# Shaping a nanobody against a NUDIX hydrolase

Our target is a NUDIX hydrolase from Brevibacillus, or possibly one domain of it. The site we are looking at is built mostly of beta strands, with a few loop residues, and our binder is a nanobody of 116 residues.

Here is the target: MELLHVNVAYVLLYDPDADKVLMVQNEEHWSLPGGKREAGELLCDAAKREAMEETGLSVQVGQIVHVSEKVIGREFATFVTFMGEIVGGELGTTDSEIQASGKALPKQKS

And here is the starting nanobody: QVQLVESGGGLVQPGGRLRLSCAASGFTSEIVLMQWYRQSPGTERELVAAIIIGGGKLDYGDSVKGRFTISRDNAKTTVYLEMNSLKPEDTATYYCSAIYEHLLYWGRGTQVTVSS

Folding the sequences together gives this model.
């Protein structure tokens, strides 16, 4: 079986003012903002793009804090998690529900 | 199977101390972030302490700064919460949580009651 190699970028957004980590709810579980990088895209840029798409926030991406690999179905996936910092935007999304600690979005029952 | 199991809760007098443990099992790589939250009846969960494993960064909720300390063992499979100078307001169910790979996991909680 030939596996498709994919690279996935996540960003850890720790908001010190809210004392919380920004998560997005994905079906029945909570995940860091992130997703597969697109063709020709750097992983750091994928992390920024996914954060904007999923949360409405502009982020600055810093150091890598975690790397892992996993075979999922037909994919050989490399997961890279960046430390991030919110630098702008307003929390909100049209495509997914976001669990932000504090007051930003309605929390869906898990 | 990924599991988080808290222990070390109990009844303690004001001014006392407790040490909570969160044992993590079923993880095949390093955990990204471990946190302690607490919840009293009728309230939302609030952050108590957090440790970012890869970066070594620590954080604490305002109401516990200077009294509580988060730490981890060398094997990175257990996280501790040292609670000193306990107050009745610290009475709550304490939950361990972890971000592993990219998913959030919760433990079942351990009760801490601070009362005379």
């Amino acid at each position: 079986m030939e596996l498709l190699h994919v690279n996935v970028a996540y960003v850890l957004l720790y908001d010190p003012d809210a004392d919380k980590v920004l998560m997005v709810q994905n079906e029945e579980h909570w995940s860091l903002p992130g997703g597969k990088r697109e063709a020709g895209e750097l992983l750091c840029d994928a992390a920024k793009r996914e954060a904007m798409e999923e949360t409405g926030l502009s982020v600055q991406v810093g150091q890598i804090v975690h790397v892992s690999e996993k075979v999922i179905g037909r994919e050989f996936a490399t997961f890279v998690t960046f430390m991030g910092e919110i630098v702008g935007g307003e929390l909100g999304t049209t495509d997914s529900e976001i669990q932000a600690s504090g007051k930003a979005l309605p929390k869906q029952k898990s | 199977q990924v599991q988080l199991v808290e222990s070390g809760g109990g009844l303690v007098q004001p001014g006392g101390r407790l040490r909570l443990s969160c044992a993590a099992s079923g993880f095949t790589s390093e955990i990204v972030l471990m946190q302690w939250y607490r919840q009293s009846p009728g309230t939302e969960r609030e952050l108590v302490a957090a440790i970012i494993i890869g970066g070594g960064k620590l954080d604490y909720g305002d109401s516990v700064k200077g009294r509580f300390t988060i730490s981890r063992d060398n094997a990175k499979t257990t996280v501790y919460l040292e609670m000193n100078s306990l107050k009745p307001e610290d009475t709550a169910t304490y939950y361990c949580s972890a971000i592993y790979e990219h998913l959030l996991y919760w433990g079942r909680g351990t009760q801490v009651t601070v009362s005379s």

Every structure and every effect on binding is computed, a judgment about a modelled interface rather than a measurement. Numbering runs sequentially along each chain, without an antibody scheme. Each variant is made from the best design so far, which I call the baseline.

## 1. L33M

We begin in CDR1, where L33 rests against the target's V21. Were the binder to take on L33M, the predicted result would be an improvement in binding.

Methionine keeps V21 and also reaches the target's L12 and Y14, although the binder's H102 loses touch with target F79. The longer, flexible side chain probably fills this hydrophobic patch better. This becomes our baseline.

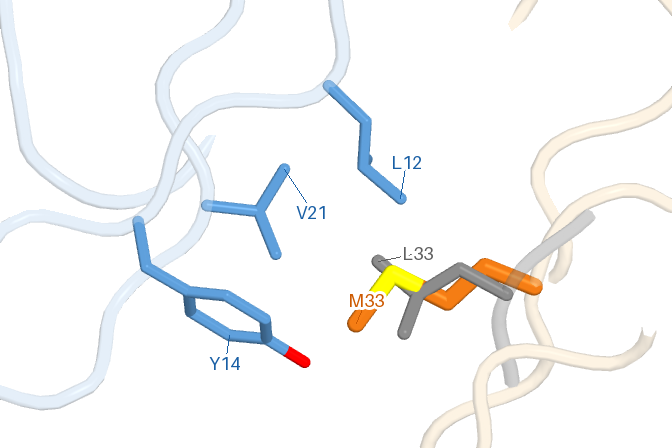
L33M beside target L12, Y14 and V21, with the old side chain gray, the new one orange and the target's residues blue. Each close-up shows one of several predicted models, with close polar atoms joined by dashes; the text goes by what most predictions agree on, which may be fewer bonds.

## 2. I52F+D59A+I99R

In CDR2, I52 lies against target L12 and M83, and D59 sits near the like-charged target D19. In CDR3, I99 touches target L32. When we examine I52F+D59A+I99R, predicted binding is greatly diminished.

No reliable arrangement of the complex emerges. Arginine among hydrophobic residues is a plausible culprit, but we cannot separate the three mutations.

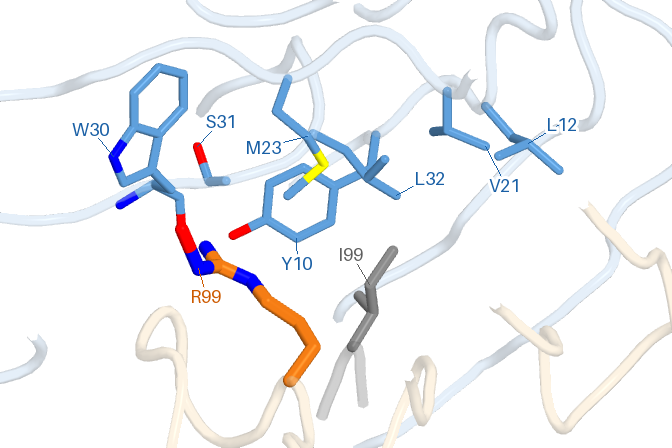
I99R among target residues including L12, V21, M23 and L32.

## 3. V32A

Back in CDR1, V32 leans on the target's H66. The computed verdict on V32A is that it probably makes a worse binder.

Alanine still touches H66. Meanwhile, the binder's H102 regains target F79 but loses a backbone hydrogen bond to target S31. Valine's extra bulk may help seat the loops, and we keep it.

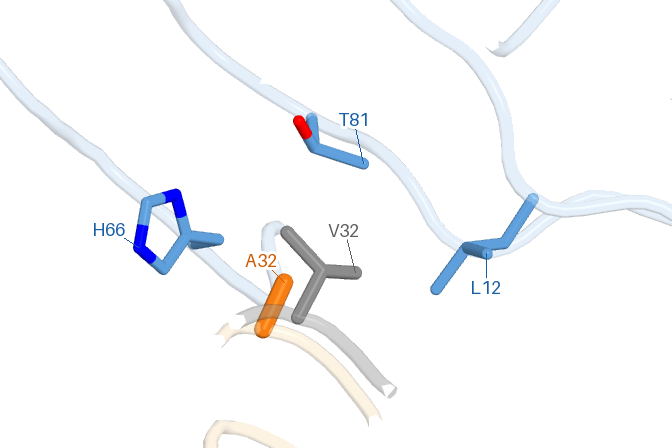
V32A with target L12, H66 and T81.

## 4. I31L

Next door, I31 only grazes the target's H66. Given I31L, we would expect binding that is essentially unaltered.

Leucine grazes H66 too, so rearranging such a peripheral side chain presumably matters little. The baseline stands.

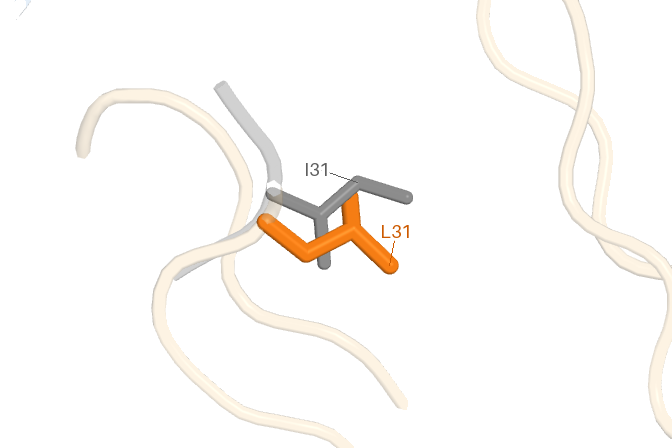
I31L, with no target residue close enough to be drawn.

## 5. I99F

Now take I99F, at the CDR3 position that touches target L32. Set against the baseline, the predicted advantage goes to the baseline, by a wide margin.

The variant cannot be placed on the target with confidence. Phenylalanine is still hydrophobic, so I suspect its large, rigid ring does not fit.

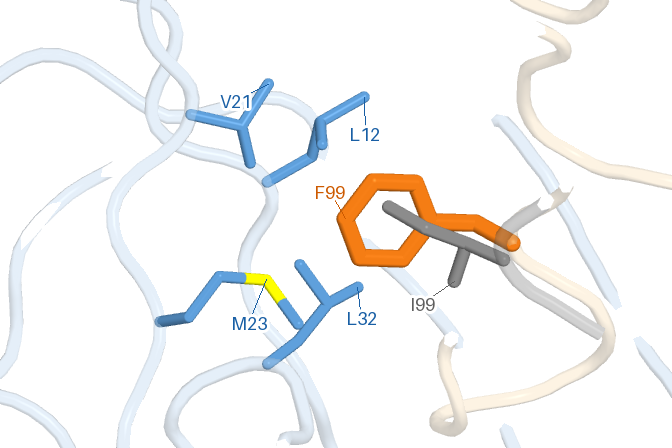
I99F with target L12, V21, M23 and L32.

## 6. G54Y+H102F+L104K

Let's talk about G54Y+H102F+L104K. In CDR2, G54 just brushes target V65. In CDR3, H102 lies against target Y10 and hydrogen-bonds to it, with backbone hydrogen bonds to target S31 and L32. L104 pairs its backbone with target W30 and touches both W30 and the target's A104. The combination is predicted to hurt binding badly.

We get no trustworthy structure. Phenylalanine lacks histidine's hydrogen-bonding nitrogens, and lysine puts charge on a hydrophobic contact. Either could be responsible, as could the new tyrosine.

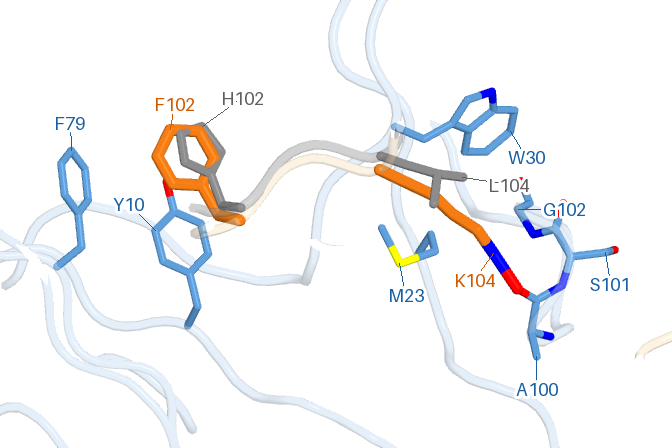
H102F+L104K near target residues including Y10, M23, W30 and F79.

## 7. V32A+I52L+L104R

This variant spans all three loops: V32 meets target H66, I52 meets target L12 and M83, and L104 meets target W30 and A104. Were the binder to adopt V32A+I52L+L104R, the modelled result would be a large loss of binding.

The binding geometry is now uncertain. V32A is already unfavorable alone, and a charge at position 104 may add to the damage, though nothing isolates it.

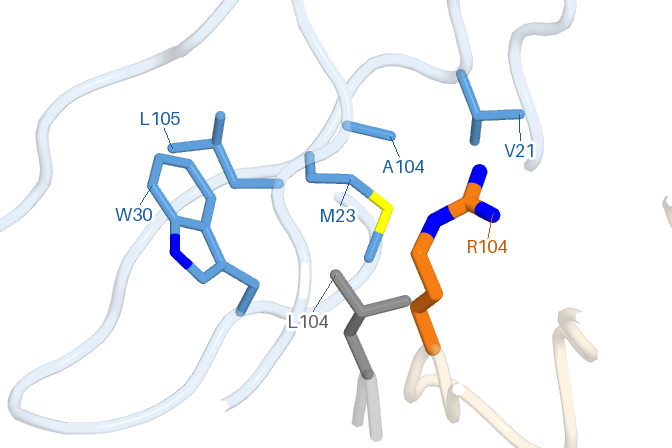
L104R near target residues including M23, W30 and A104.

## 8. L103I

Here we examine L103I, at a CDR3 residue resting on target S31. Predicted binding is largely unaffected.

Isoleucine touches target H29 instead, and the binder's L104 picks up target M23. It looks like an even trade, and we keep leucine.

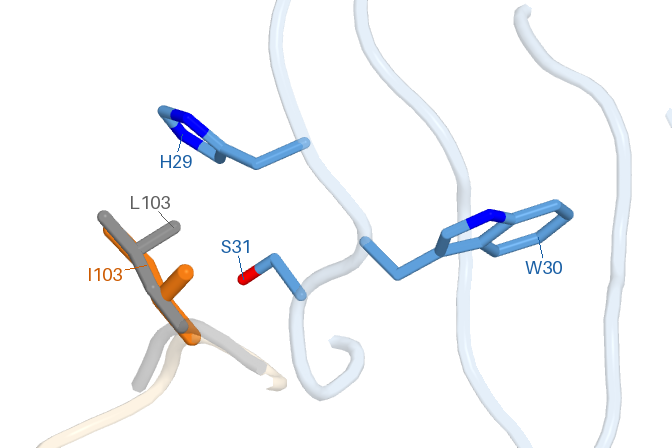
L103I with target H29, W30 and S31.

## 9. E30L+I52W+D59N

E30, in CDR1, lies against target H66. I52 covers target L12 and M83, and D59 neighbors target D19. On E30L+I52W+D59N, the prediction reads: probably a far worse binder.

There is no dependable complex to inspect. Asparagine should ease any repulsion from D19, but tryptophan may be too bulky at position 52. The separate effects remain unknown.

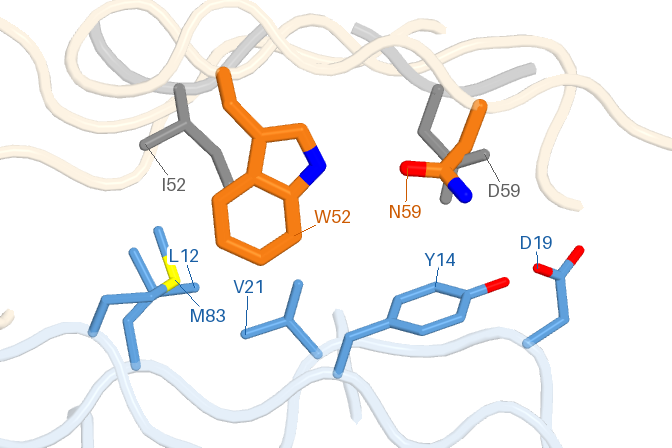
I52W+D59N with target L12, Y14, D19, V21 and M83.

## 10. E30T+I52L+H102L

Again we change E30, beside target H66, and I52, over target L12 and M83. With them goes H102, which hydrogen-bonds to target Y10, S31 and L32. Given E30T+I52L+H102L, the model would expect sharply diminished binding.

The nanobody finds no convincing placement. Leucine, like phenylalanine earlier, cannot supply histidine's side-chain hydrogen bond. That suggests a cause, although both replacements come with other mutations.

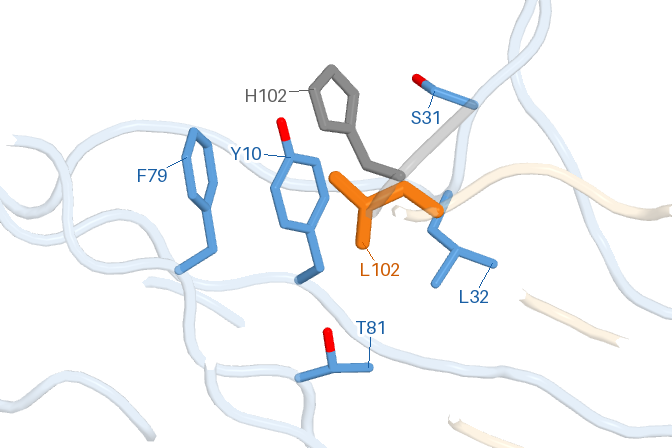
H102L with target Y10, S31, L32, F79 and T81.

## 11. I99D

We return to I99 and its contact with target L32. In I99D versus the baseline, predicted binding strongly favors the baseline.

The new contacts cannot be read reliably, but burying a carboxylate here is likely costly. Taken with phenylalanine and arginine, this suggests the position needs both a nonpolar character and a moderate size.

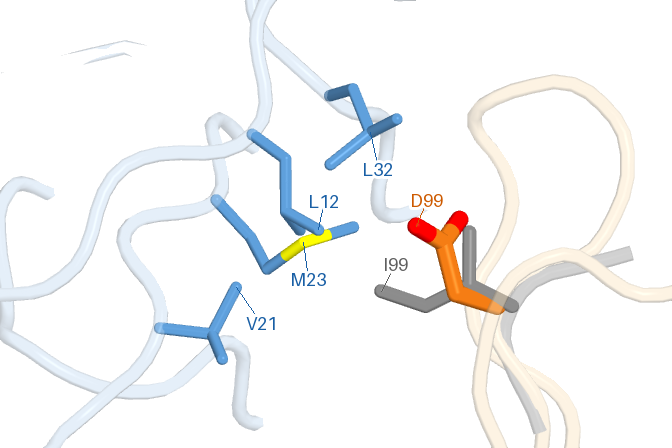
I99D laid onto the earlier design's pose, with target L12, V21, M23 and L32.

## 12. S29G+G55I+L58T

Let's turn to S29G+G55I+L58T. S29 in CDR1 and L58 in CDR2 have no lasting contact with the target, while G55 in CDR2 skims target Q63 and V65. Together, the mutations hardly change predicted binding.

Isoleucine also only skims that pair, and the other two positions stay out of contact, which may explain the tie. None is carried forward.

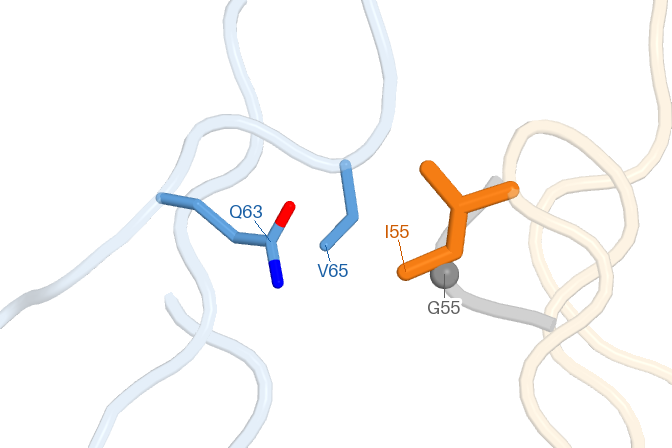
G55I with target Q63 and V65.

## 13. I31S+K57R+E101P

I31 grazes target H66, K57 in CDR2 has no stable partner, and E101 in CDR3 forms a salt bridge with target K70. Were the binder to take on I31S+K57R+E101P, the computed result would be improved binding.

The salt bridge goes, but proline settles against target F79, arginine reaches target Y14, and the binder's H102 gains a hydrogen bond to target S31. The new serine still only grazes H66. Proline may stiffen CDR3 in a useful shape, but the credit belongs to the set. All three join L33M in the baseline.

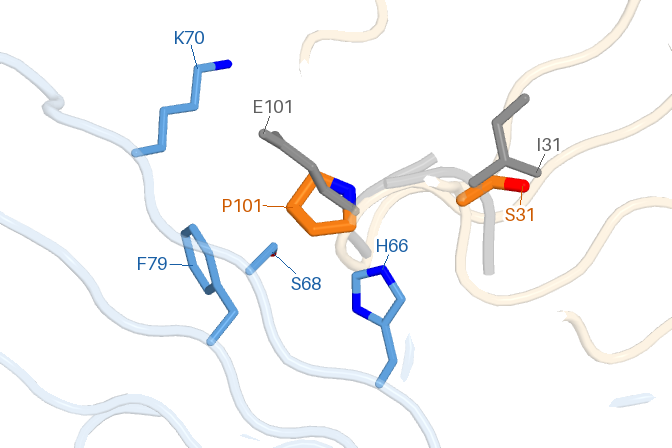
E101P+I31S with target H66, S68, K70 and F79.

## 14. L103Y

L103 still rests on target S31, and here we examine L103Y. Modelled binding is about the same.

Tyrosine spans target H29 and S31, and the binder's H102 now presses on target L32. However, the contacts just gained by R57 and P101 disappear, along with H102's added hydrogen bond. Gains and losses seem to cancel, so leucine stays.

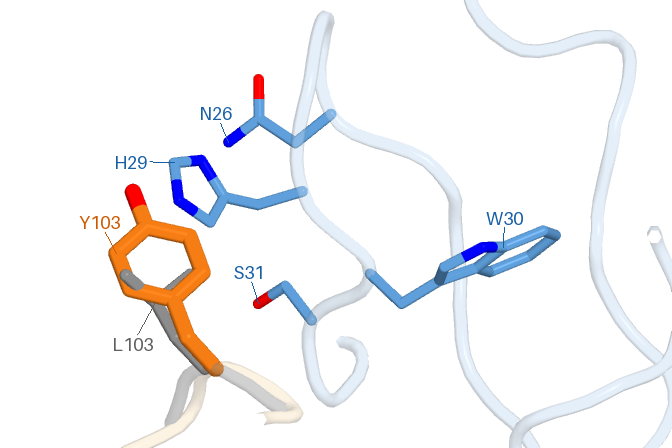
L103Y with target N26, H29, W30 and S31.

## 15. G55I

In this baseline, G55 makes no consistent contact with the target. The computed verdict on G55I alone: probably a better binder.

Isoleucine now lies against target Q63 and V65, plausibly extending the interface where glycine offers no side chain. Why no gain in variant 12? There it only skims them, perhaps because of its companion mutations or the different baseline. We carry G55I forward.

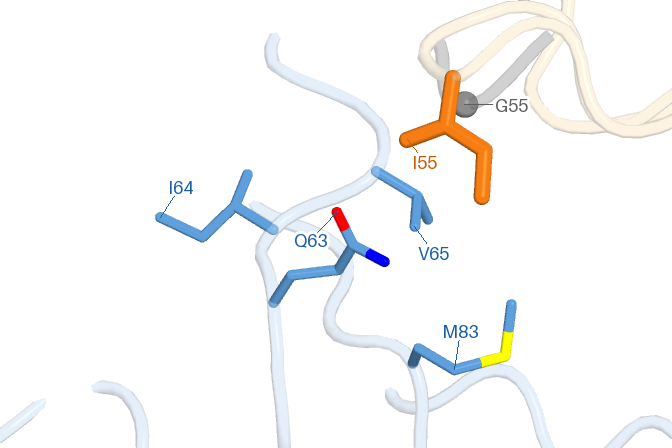
G55I with target Q63, I64, V65 and M83.

## 16. I55V

Now we shorten that isoleucine, which touches target Q63 and V65. Given I55V, we would expect binding to be roughly unaltered.

Valine loses Q63 but keeps V65, suggesting that V65 is the more useful contact. Isoleucine stays.

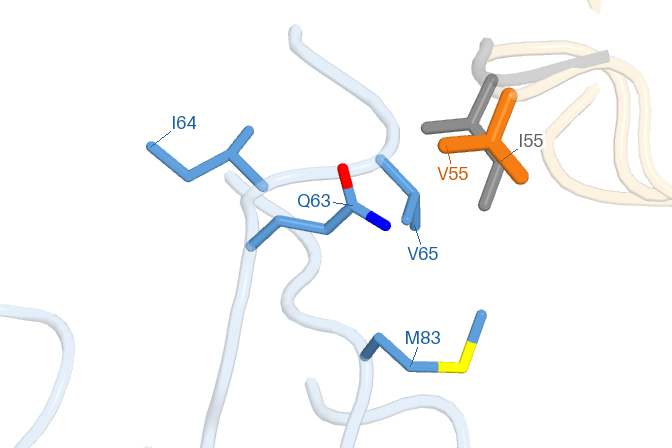
I55V with target Q63, I64, V65 and M83.

## What this target asks of a binder

The best design is variant 15, carrying I31S+L33M+G55I+K57R+E101P. It is predicted to bind far better than the start, with moderate confidence in the modelled interface.

Here is its sequence: QVQLVESGGGLVQPGGRLRLSCAASGFTSESVMMQWYRQSPGTERELVAAIIIGIGRLDYGDSVKGRFTISRDNAKTTVYLEMNSLKPEDTATYYCSAIYPHLLYWGRGTQVTVSS

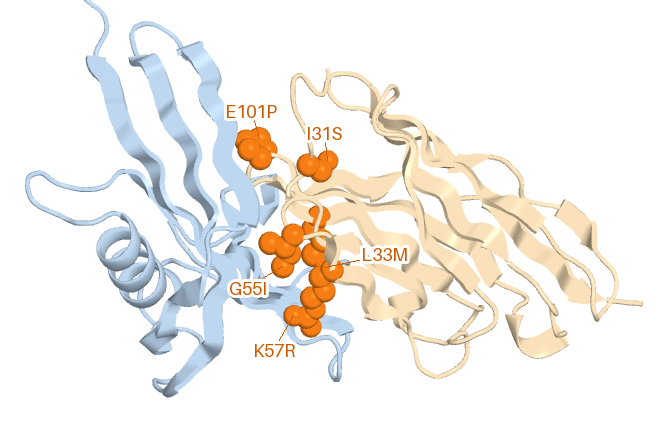
The whole final complex, with the target pale blue, the binder pale orange and the side chains that differ from the start as orange spheres.

So what do the predictions favor? Across the strands, they favor well-fitted hydrophobic side chains: methionine at 33 against target L12, Y14 and V21, valine at 32 against target H66 and T81, and isoleucine or valine at 55 against target V65. I52 covers target L12, V65 and M83, though it is never changed alone.

In CDR3, they favor isoleucine at 99 against target L32, histidine at 102 hydrogen-bonding to target Y10 and S31, and leucine at 104 on target W30, with the last two also pairing their backbones with the target's. Proline at 101 works as part of a set, so the salt bridge appears dispensable. Positions 31 and 103 tolerate the changes tried.

The predictions argue against charge or an aromatic ring at 99, and against trimming 32 to alanine. More tentatively, since the evidence comes from combined mutations, they also discourage aromatic bulk at 52, nonpolar replacements at 102 and positive charge at 104.